User: The target is bacterial polyhydroxyalkanoic acid synthase.

Target sequence: MPAISIKRRHKLDHKKAKAAAEKIARDLNKRFDLAYKWEGDHIAFERPGLSGSMHVGKTDVRLDVELSFLLFALKGPIEQQINKELDALFGKA

Starting antibody Fv: VH: QVQLVQSGAEVKKPGSSVKVSCKASGGNFSNFLFHWVRQAPGQGLEWMGIIFPLMNVAYYNQRFKGRVTITADESTSTAYMELSSLRSEDTAVYYCARTDVADDGNKGLEVWGQGTLVTVSS VL: DIVMTQTPLSLSVTPGQPASISCRSSQSFVDSNGNTLLHWYLQKPGQSPQLLIYEVSKRASGVPDRFSGSGSGTDFTLKISRVEAEDVGVYYCMQNVDAPYTFGQGTKLEIK

Predicted starting complex, target first:
Amino acid sequence: MPAISIKRRHKLDHKKAKAAAEKIARDLNKRFDLAYKWEGDHIAFERPGLSGSMHVGKTDVRLDVELSFLLFALKGPIEQQINKELDALFGKA
Amino acid sequence: QVQLVQSGAEVKKPGSSVKVSCKASGGNFSNFLFHWVRQAPGQGLEWMGIIFPLMNVAYYNQRFKGRVTITADESTSTAYMELSSLRSEDTAVYYCARTDVADDGNKGLEVWGQGTLVTVSS
Amino acid sequence: DIVMTQTPLSLSVTPGQPASISCRSSQSFVDSNGNTLLHWYLQKPGQSPQLLIYEVSKRASGVPDRFSGSGSGTDFTLKISRVEAEDVGVYYCMQNVDAPYTFGQGTKLEIK
Repeated sequence: MPAISIKRRHKLDHKKAKAAAEKIARDLNKRFDLAYKWEGDHIAFERPGLSGSMHVGKTDVRLDVELSFLLFALKGPIEQQINKELDALFGKA
Repeated sequence: QVQLVQSGAEVKKPGSSVKVSCKASGGNFSNFLFHWVRQAPGQGLEWMGIIFPLMNVAYYNQRFKGRVTITADESTSTAYMELSSLRSEDTAVYYCARTDVADDGNKGLEVWGQGTLVTVSS
Repeated sequence: DIVMTQTPLSLSVTPGQPASISCRSSQSFVDSNGNTLLHWYLQKPGQSPQLLIYEVSKRASGVPDRFSGSGSGTDFTLKISRVEAEDVGVYYCMQNVDAPYTFGQGTKLEIK
């Protein structure tokens, strides 16, 4: 079971949604040292301490994040930060 | 070789604030979690909170009721703890400590700073 | 909050003799991987705490094998098989599973 699981609806066409997700993945790679890789409509990402995947669907995005237990005290703040990033890109849930 | 070097001792009046620094050298600052722990004279250790500087996220022991703020500056490899509305009971040695996010398993607070004595007196 | 209770709070030991320190928690604590994150620290006079034992029984790097940890559930023990002069200080157990993380009140070890 992932530590954080978020589903967010979007109104972008699928190509634009994937382009937006790619831009976020590049920003996260630069800001947080998160390696990422596309596998179809999924972006897999990882770094020491956290990993996960984002599925870019035609009408939603689904994000699952695994956290090492080292980060468990920070799970709440991390989830808040993730929701803030998703709000900026895809609008509020 | 990782070291945590803290700022010097401080004497403060009740009602004021103190900000203690913890400069990390060696290793990749963004791969660490930084904890703050205090120890009142003759007393045990009390955990105050934690920060992950890379993501700029922190969690605080509710015991401090919003009086503690933990921050970090990645460009200077320095973590900070600020305690506001100081009381005489806040007289203590304040330690920073770190945990390596990249290590397998959880080894707790592996590396500690030398401590910073904060004395609160009228 | 998980309360950690150490006994004894103080002990005086003849060099070469064993020492044993107990740590009891108010509830069991296990991380998502099934590990009990119970750690032991030594604070020598005038120094910062240093990690001795992590995850109940694993010795930190550079810690002599005369130090050993054991326990499960809510009851944990630190043993020193042969106390040396350099072992003087205050020993703390710590739980690192449920924030806020908490320490025992400390056990002062002195040499007779």

Expert: All structures here are computed models, and the binding outcomes are predictions drawn from them, not measurements.

User: Number each chain sequentially, with H: for heavy, L: for light and no prefix for the target. Does valine in place of L:Tyr101 improve complementarity at the interface?

Expert: No, predicted binding worsens, so the start remains the current lead. This CDR-L3 tyrosine only grazes Ala73, and valine makes no steady contact. H:Asp104 gains Ser68, but H:Ile50 loses Leu74 and H:Asn106 loses Leu70, suggesting that tyrosine's bulk supports nearby packing.

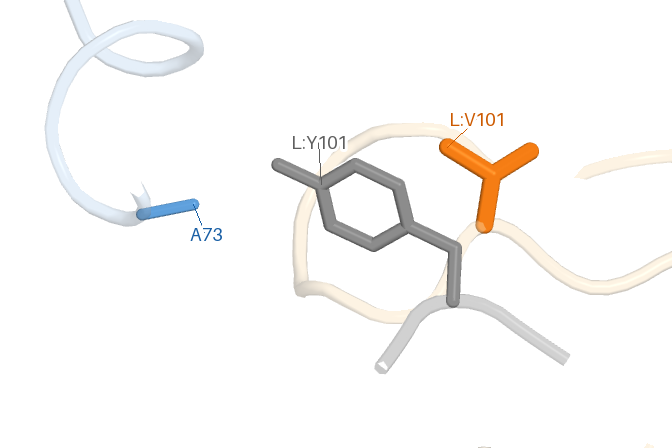
Valine in place of L:Tyr101 near Ala73, with the old side chain gray, the new one orange and the target blue. Dashes in these pictures mark polar contacts in a single prediction; the text follows the consensus of the predictions, so the two can differ.

User: Do isoleucine in place of H:Val57 and threonine in place of H:Ala58 together raise, lower or preserve binding?

Expert: They lower predicted binding sharply. In the current lead's CDR-H2, H:Val57 rests against helix residues Leu74, Pro77 and Ile78, while H:Ala58 skims Leu74 and Pro77. The new design cannot be placed reliably on the target, and this pair alone cannot show which replacement is responsible.

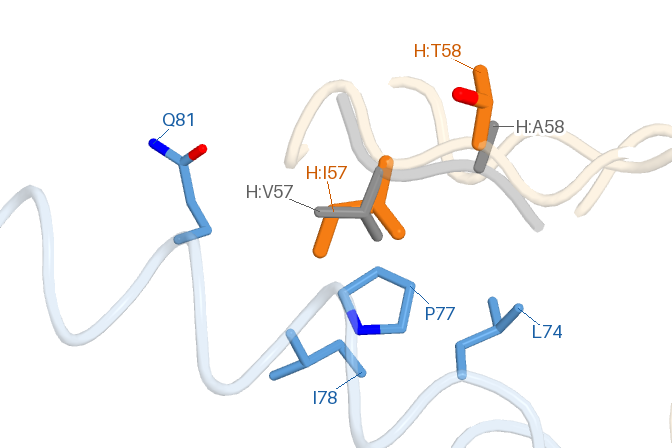
Isoleucine in place of H:Val57 and threonine in place of H:Ala58, near Leu74, Pro77 and Ile78.

User: In the model, do glutamate in place of H:Leu33 and leucine in place of H:Phe52 tighten or loosen the complex?

Expert: They loosen the modelled complex greatly, leaving no trustworthy pose. H:Leu33 in CDR-H1 normally covers Leu70 and Leu71, and H:Phe52 in CDR-H2 also meets Leu71. Burying a charge there could be costly, as could losing the ring.

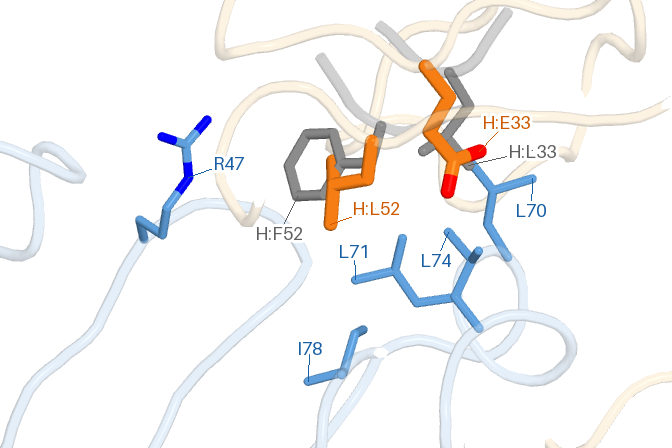
Glutamate in place of H:Leu33 and leucine in place of H:Phe52, near Leu70, Leu71 and Leu74.

User: How's binding affected by aspartate in place of L:Asn35?

Expert: It isn't, really, in the prediction. Neither side chain at this CDR-L1 position holds a contact with the target, and the current lead stays.

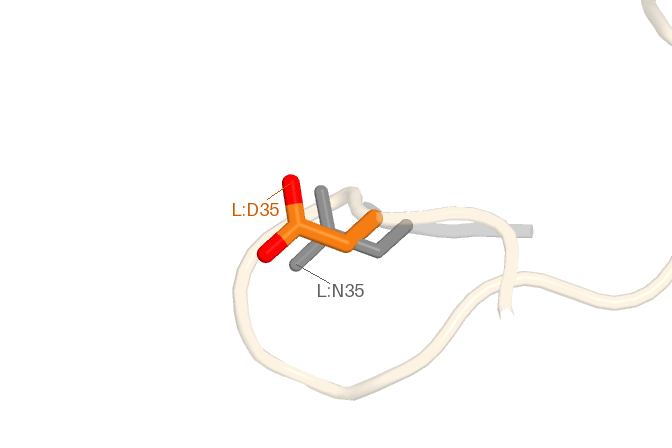
Aspartate in place of L:Asn35, with no target residue close enough to draw.

User: Do threonine in place of H:Ala58 and phenylalanine in place of H:Val101 improve complementarity?

Expert: Yes, predicted binding improves, and this design becomes the current lead. Threonine skims Leu74 and Pro77 just as alanine does. In CDR-H3, valine's faint contacts give way to a ring packed against Gly49, Ser68, Leu70 and Leu71, while H:Leu54 loses Arg47. Because the replacements arrive together, neither can take the credit from this comparison.

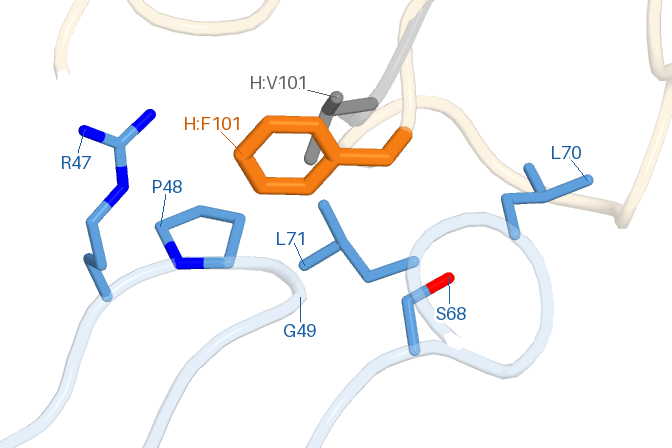
Phenylalanine in place of H:Val101, near Gly49, Ser68, Leu70 and Leu71.

User: Does methionine in place of L:Tyr101 raise, lower or preserve binding?

Expert: It preserves predicted binding, and the current lead keeps tyrosine. Where tyrosine brushes Leu70 and Ala73, methionine lies against Leu71 in a shifted pose. H:Leu33 trades Leu70 and Leu71 for Phe69, and H:Phe52 loses Leu71, while H:Asn56 gains Gln81 and H:Tyr59 gains Ala73. These changes may cancel out.

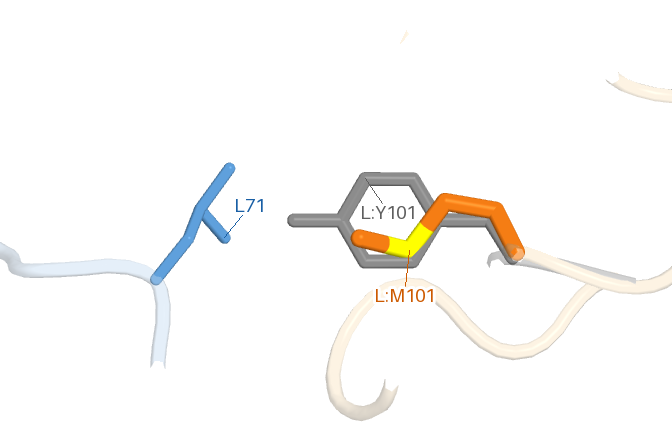
Methionine in place of L:Tyr101 near Leu71, with the old binder laid onto the new pose.

User: Does valine in place of H:Phe101 tighten or loosen the modelled complex?

Expert: It tightens the modelled complex, giving a new current lead. Valine gives up Ser68 and Leu70 but now fits against Pro48, Gly49 and Leu71. H:Asn31 gains Pro48, H:Leu54 regains Arg47 and H:Tyr59 meets Ala73.

Only H:Thr58 now differs from the start, so it accounts for the gain, though its faint contacts don't explain why. That also points to H:Ile57 as the likely problem in the earlier pair.

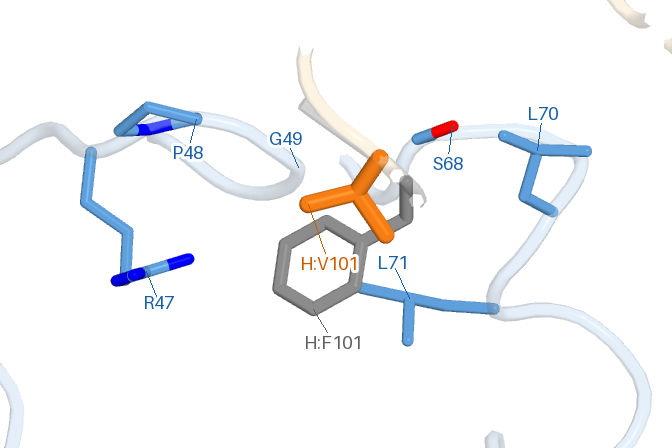
Valine in place of H:Phe101, near Pro48, Gly49 and Leu71.

User: How's binding affected by glutamine in place of H:Leu54 and leucine in place of H:Asp100?

Expert: Very negatively in the prediction, with no dependable pose. In the current lead, H:Leu54 of CDR-H2 leans on Phe32 and Arg47, while H:Asp100 of CDR-H3 hardly reaches Leu70. Lost hydrophobic packing or a disturbed loop could each be responsible.

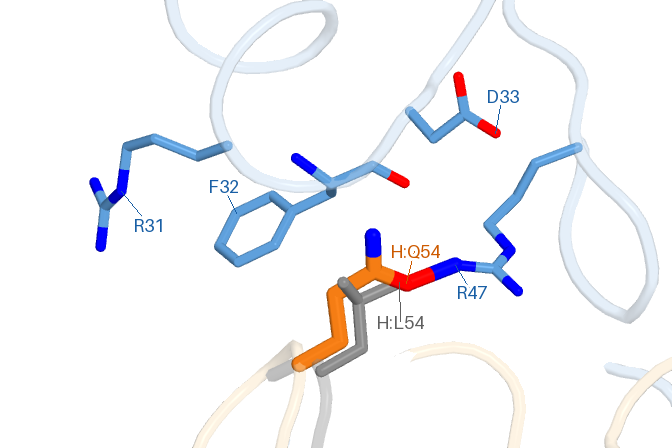
Glutamine in place of H:Leu54, near Arg31, Phe32, Asp33 and Arg47.

User: Does leucine in place of H:Met55 improve complementarity?

Expert: No, predicted binding worsens. This CDR-H2 methionine spans Phe32 and Ile78, whereas leucine keeps only Ile78. Both are hydrophobic, so methionine's length and flexibility probably make the difference.

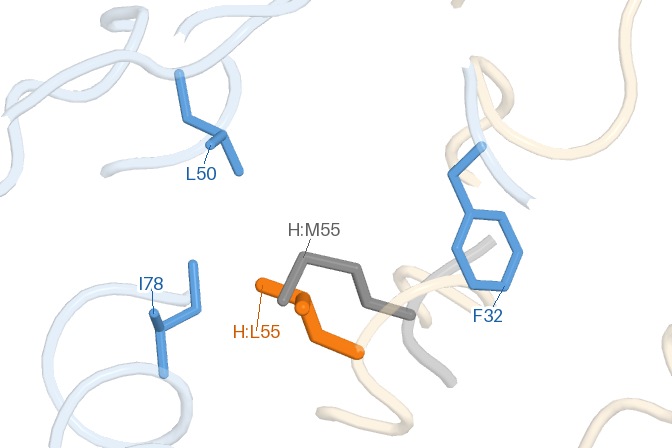
Leucine in place of H:Met55, near Phe32, Leu50 and Ile78.

User: Does methionine in place of H:Val57 raise, lower or preserve binding?

Expert: It is predicted to preserve it, and valine stays. Methionine keeps Leu74, Pro77 and Ile78 and extends to Gln81, while H:Phe52 gains Leu74. However, H:Ile50 loses Leu74, H:Leu54 loses Arg47 and H:Met55 loses Ile78, so the extra reach seems to come at its neighbors' expense.

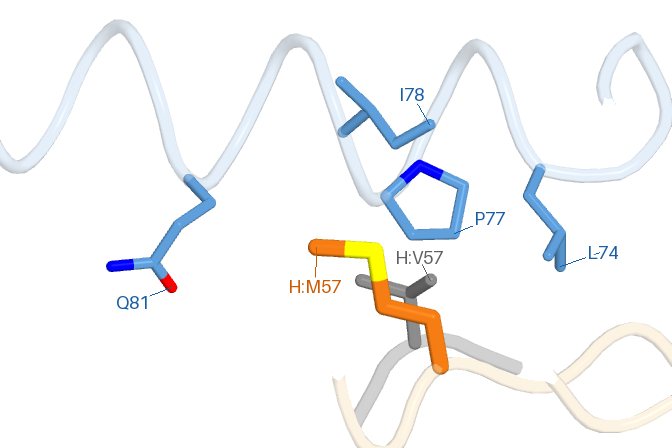
Methionine in place of H:Val57, near Leu74, Pro77, Ile78 and Gln81.

User: Does leucine in place of L:Ala99 tighten or loosen the complex?

Expert: Neither; modelled binding is about the same, and alanine stays. Both side chains sit against Ala73 from CDR-L3. New heavy-chain contacts with Phe32 and Ile82 appear to offset losses at Pro48, Ala73 and Leu74.

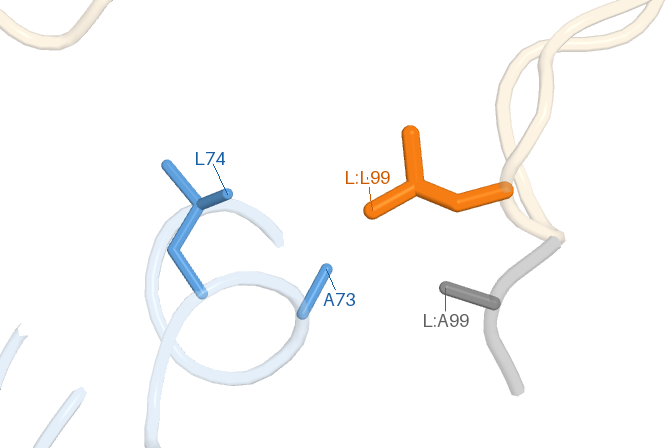
Leucine in place of L:Ala99, near Ala73 and Leu74.

User: How's binding affected by serine in place of H:Asn31?

Expert: Negatively, with a large predicted loss. This CDR-H1 asparagine hydrogen-bonds to Arg47 and nestles against Pro48. Serine only grazes Arg47, and H:Val101 loses Pro48 too. Although serine can form hydrogen bonds, it is probably too short to make this one.

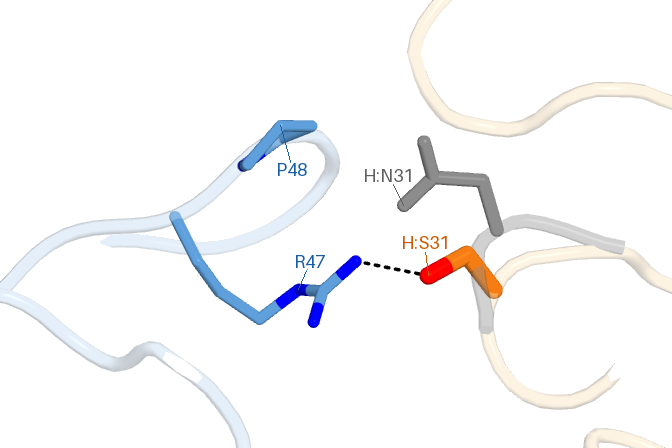
Serine in place of H:Asn31, near Arg47 and Pro48.

User: Do tryptophan in place of H:Asn106 and valine in place of L:Ala99 improve complementarity?

Expert: No, predicted binding is far worse. Tryptophan in CDR-H3 meets Leu70 as asparagine does, while valine has less contact with Ala73 than alanine has. H:Asn31 loses Pro48, H:Ile50 loses Leu74 and H:Tyr59 loses Ala73. Added bulk may unsettle the fit, but the two effects cannot be separated.

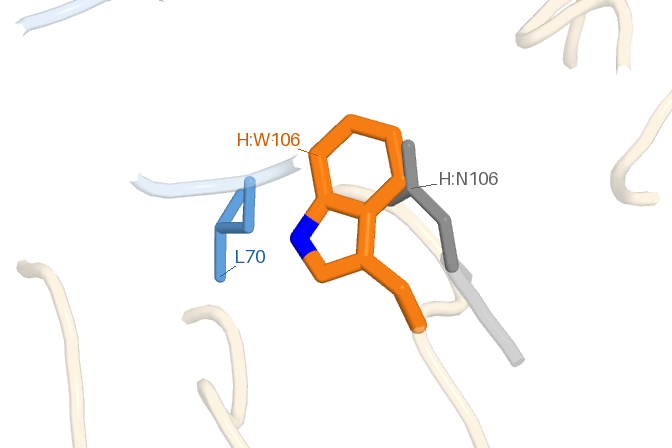
Tryptophan in place of H:Asn106 near Leu70, with the old binder laid onto the new pose.

User: Does tyrosine in place of H:Val101 raise, lower or preserve binding?

Expert: It lowers predicted binding. Tyrosine hydrogen-bonds to Arg47, makes a backbone hydrogen bond with Ser68 and covers Gly49, Leu70 and Leu71, while H:Phe52 gains Leu74 and Ile78. Yet both this position and H:Asn31 lose Pro48, and H:Tyr59 loses Ala73. Phenylalanine also trails valine, so a compact fit beside Pro48 may matter more than added contacts.

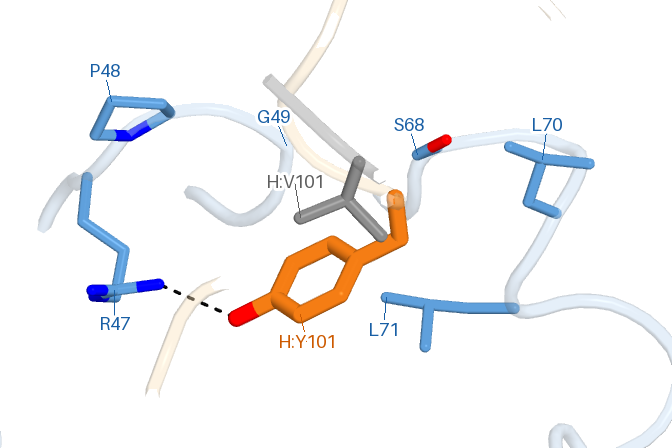
Tyrosine in place of H:Val101, near Arg47, Pro48, Ser68 and Leu71.

User: Does lysine in place of H:Ser30 tighten or loosen the complex?

Expert: It tightens the modelled complex, and this design becomes the current lead. The CDR-H1 position keeps its backbone hydrogen bond to Arg47, and lysine also reaches the loop residue Asp33. Their opposite charges plausibly help, although the model shows packing rather than a salt bridge.

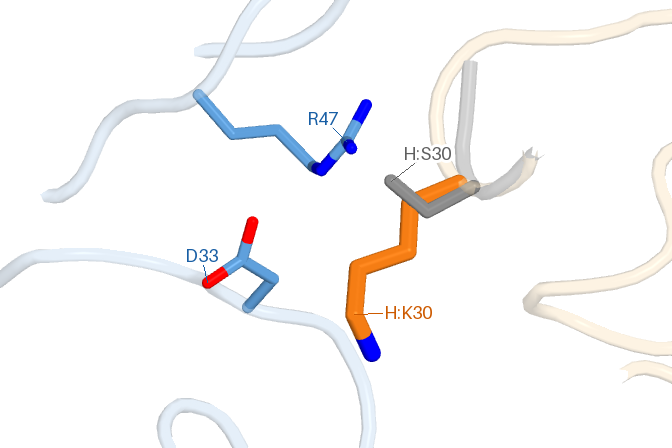
Lysine in place of H:Ser30, near Asp33 and Arg47.

User: How's binding affected by alanine in place of L:Tyr101?

Expert: Negatively, the model predicts. Tyrosine's light touch on Leu70 and Ala73 gives way to packing against Phe72, which L:Asn96 and L:Ala99 also meet. Meanwhile H:Val57 loses Ile78 and H:Asn106 loses Leu70. With valine also worse and methionine tolerated, this position seems to need a sizeable side chain.

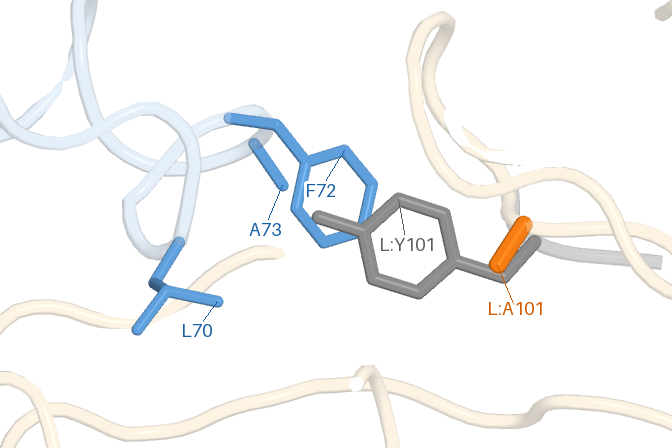
Alanine in place of L:Tyr101, near Leu70, Phe72 and Ala73.

User: Does isoleucine in place of L:Val97 improve complementarity?

Expert: No, predicted binding is essentially unchanged, and valine stays. This CDR-L3 position loses its contact with Phe69, while H:Thr99 picks up Leu70, perhaps compensating.

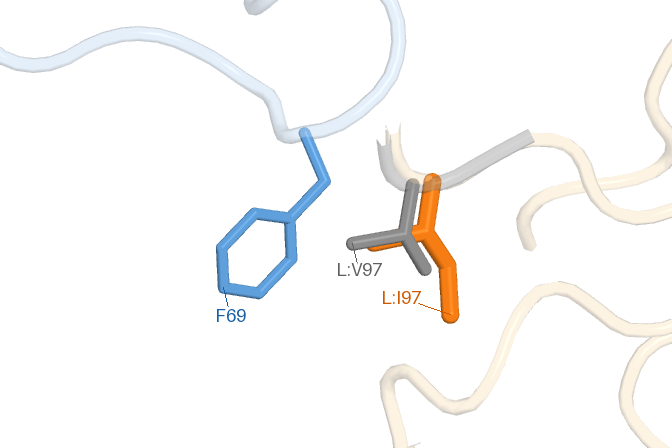
Isoleucine in place of L:Val97, near Phe69.

User: Do leucine in place of H:Ile50 and asparagine in place of H:Phe52 raise, lower or preserve binding?

Expert: They lower predicted binding greatly. In CDR-H2, leucine retains Leu74, but asparagine only brushes Leu71 and Leu74. H:Leu33 also loses Leu71, H:Lys30 loses Asp33 and H:Val101 loses Pro48. New hydrogen bonds to Arg31, Asp33 and Ser68 don't make up the difference. Uncovering Leu71 is a plausible cause, though neither replacement is tested alone.

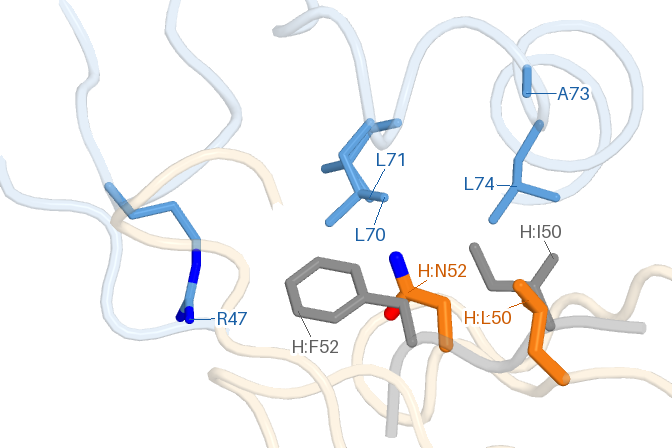
Leucine in place of H:Ile50 and asparagine in place of H:Phe52, near Leu70, Leu71 and Leu74.

User: Which design ranks highest overall?

Expert: The current lead, with lysine in place of H:Ser30 and threonine in place of H:Ala58. It is predicted to bind far better than the start, and its interface is modelled with confidence.

Its sequence: VH: QVQLVQSGAEVKKPGSSVKVSCKASGGNFKNFLFHWVRQAPGQGLEWMGIIFPLMNVTYYNQRFKGRVTITADESTSTAYMELSSLRSEDTAVYYCARTDVADDGNKGLEVWGQGTLVTVSS VL: DIVMTQTPLSLSVTPGQPASISCRSSQSFVDSNGNTLLHWYLQKPGQSPQLLIYEVSKRASGVPDRFSGSGSGTDFTLKISRVEAEDVGVYYCMQNVDAPYTFGQGTKLEIK

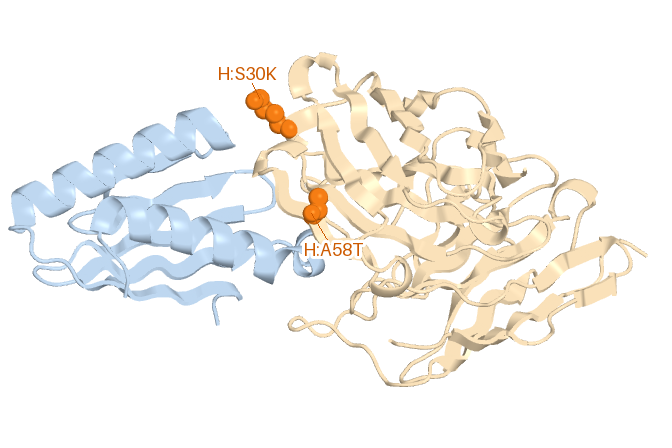
The whole final complex, with the target pale blue, the binder pale orange, and the H:Lys30 and H:Thr58 side chains as orange spheres.

User: What does this target want from a binder?

Expert: The predictions favor hydrophobic cover for its helical surface: H:Leu33 and H:Phe52 around Leu70 and Leu71, H:Ile50 and H:Val57 at Leu74, H:Leu54 at Phe32, and a long, flexible H:Met55 spanning Phe32 and Ile78. The light chain adds contacts at Phe69 and Ala73. At the polar patch, they favor H:Asn31 for its hydrogen bond to Arg47 and H:Lys30 beside Asp33. They also prefer threonine at H:58, compact valine at H:101 and a large side chain at L:101.

They disfavor aromatic rings at H:101 and shorter side chains at H:31, H:55 and L:101. Paired replacements suggest, less certainly, avoiding polar residues at H:33, H:52 and H:54, isoleucine at H:57 and bulk at H:106.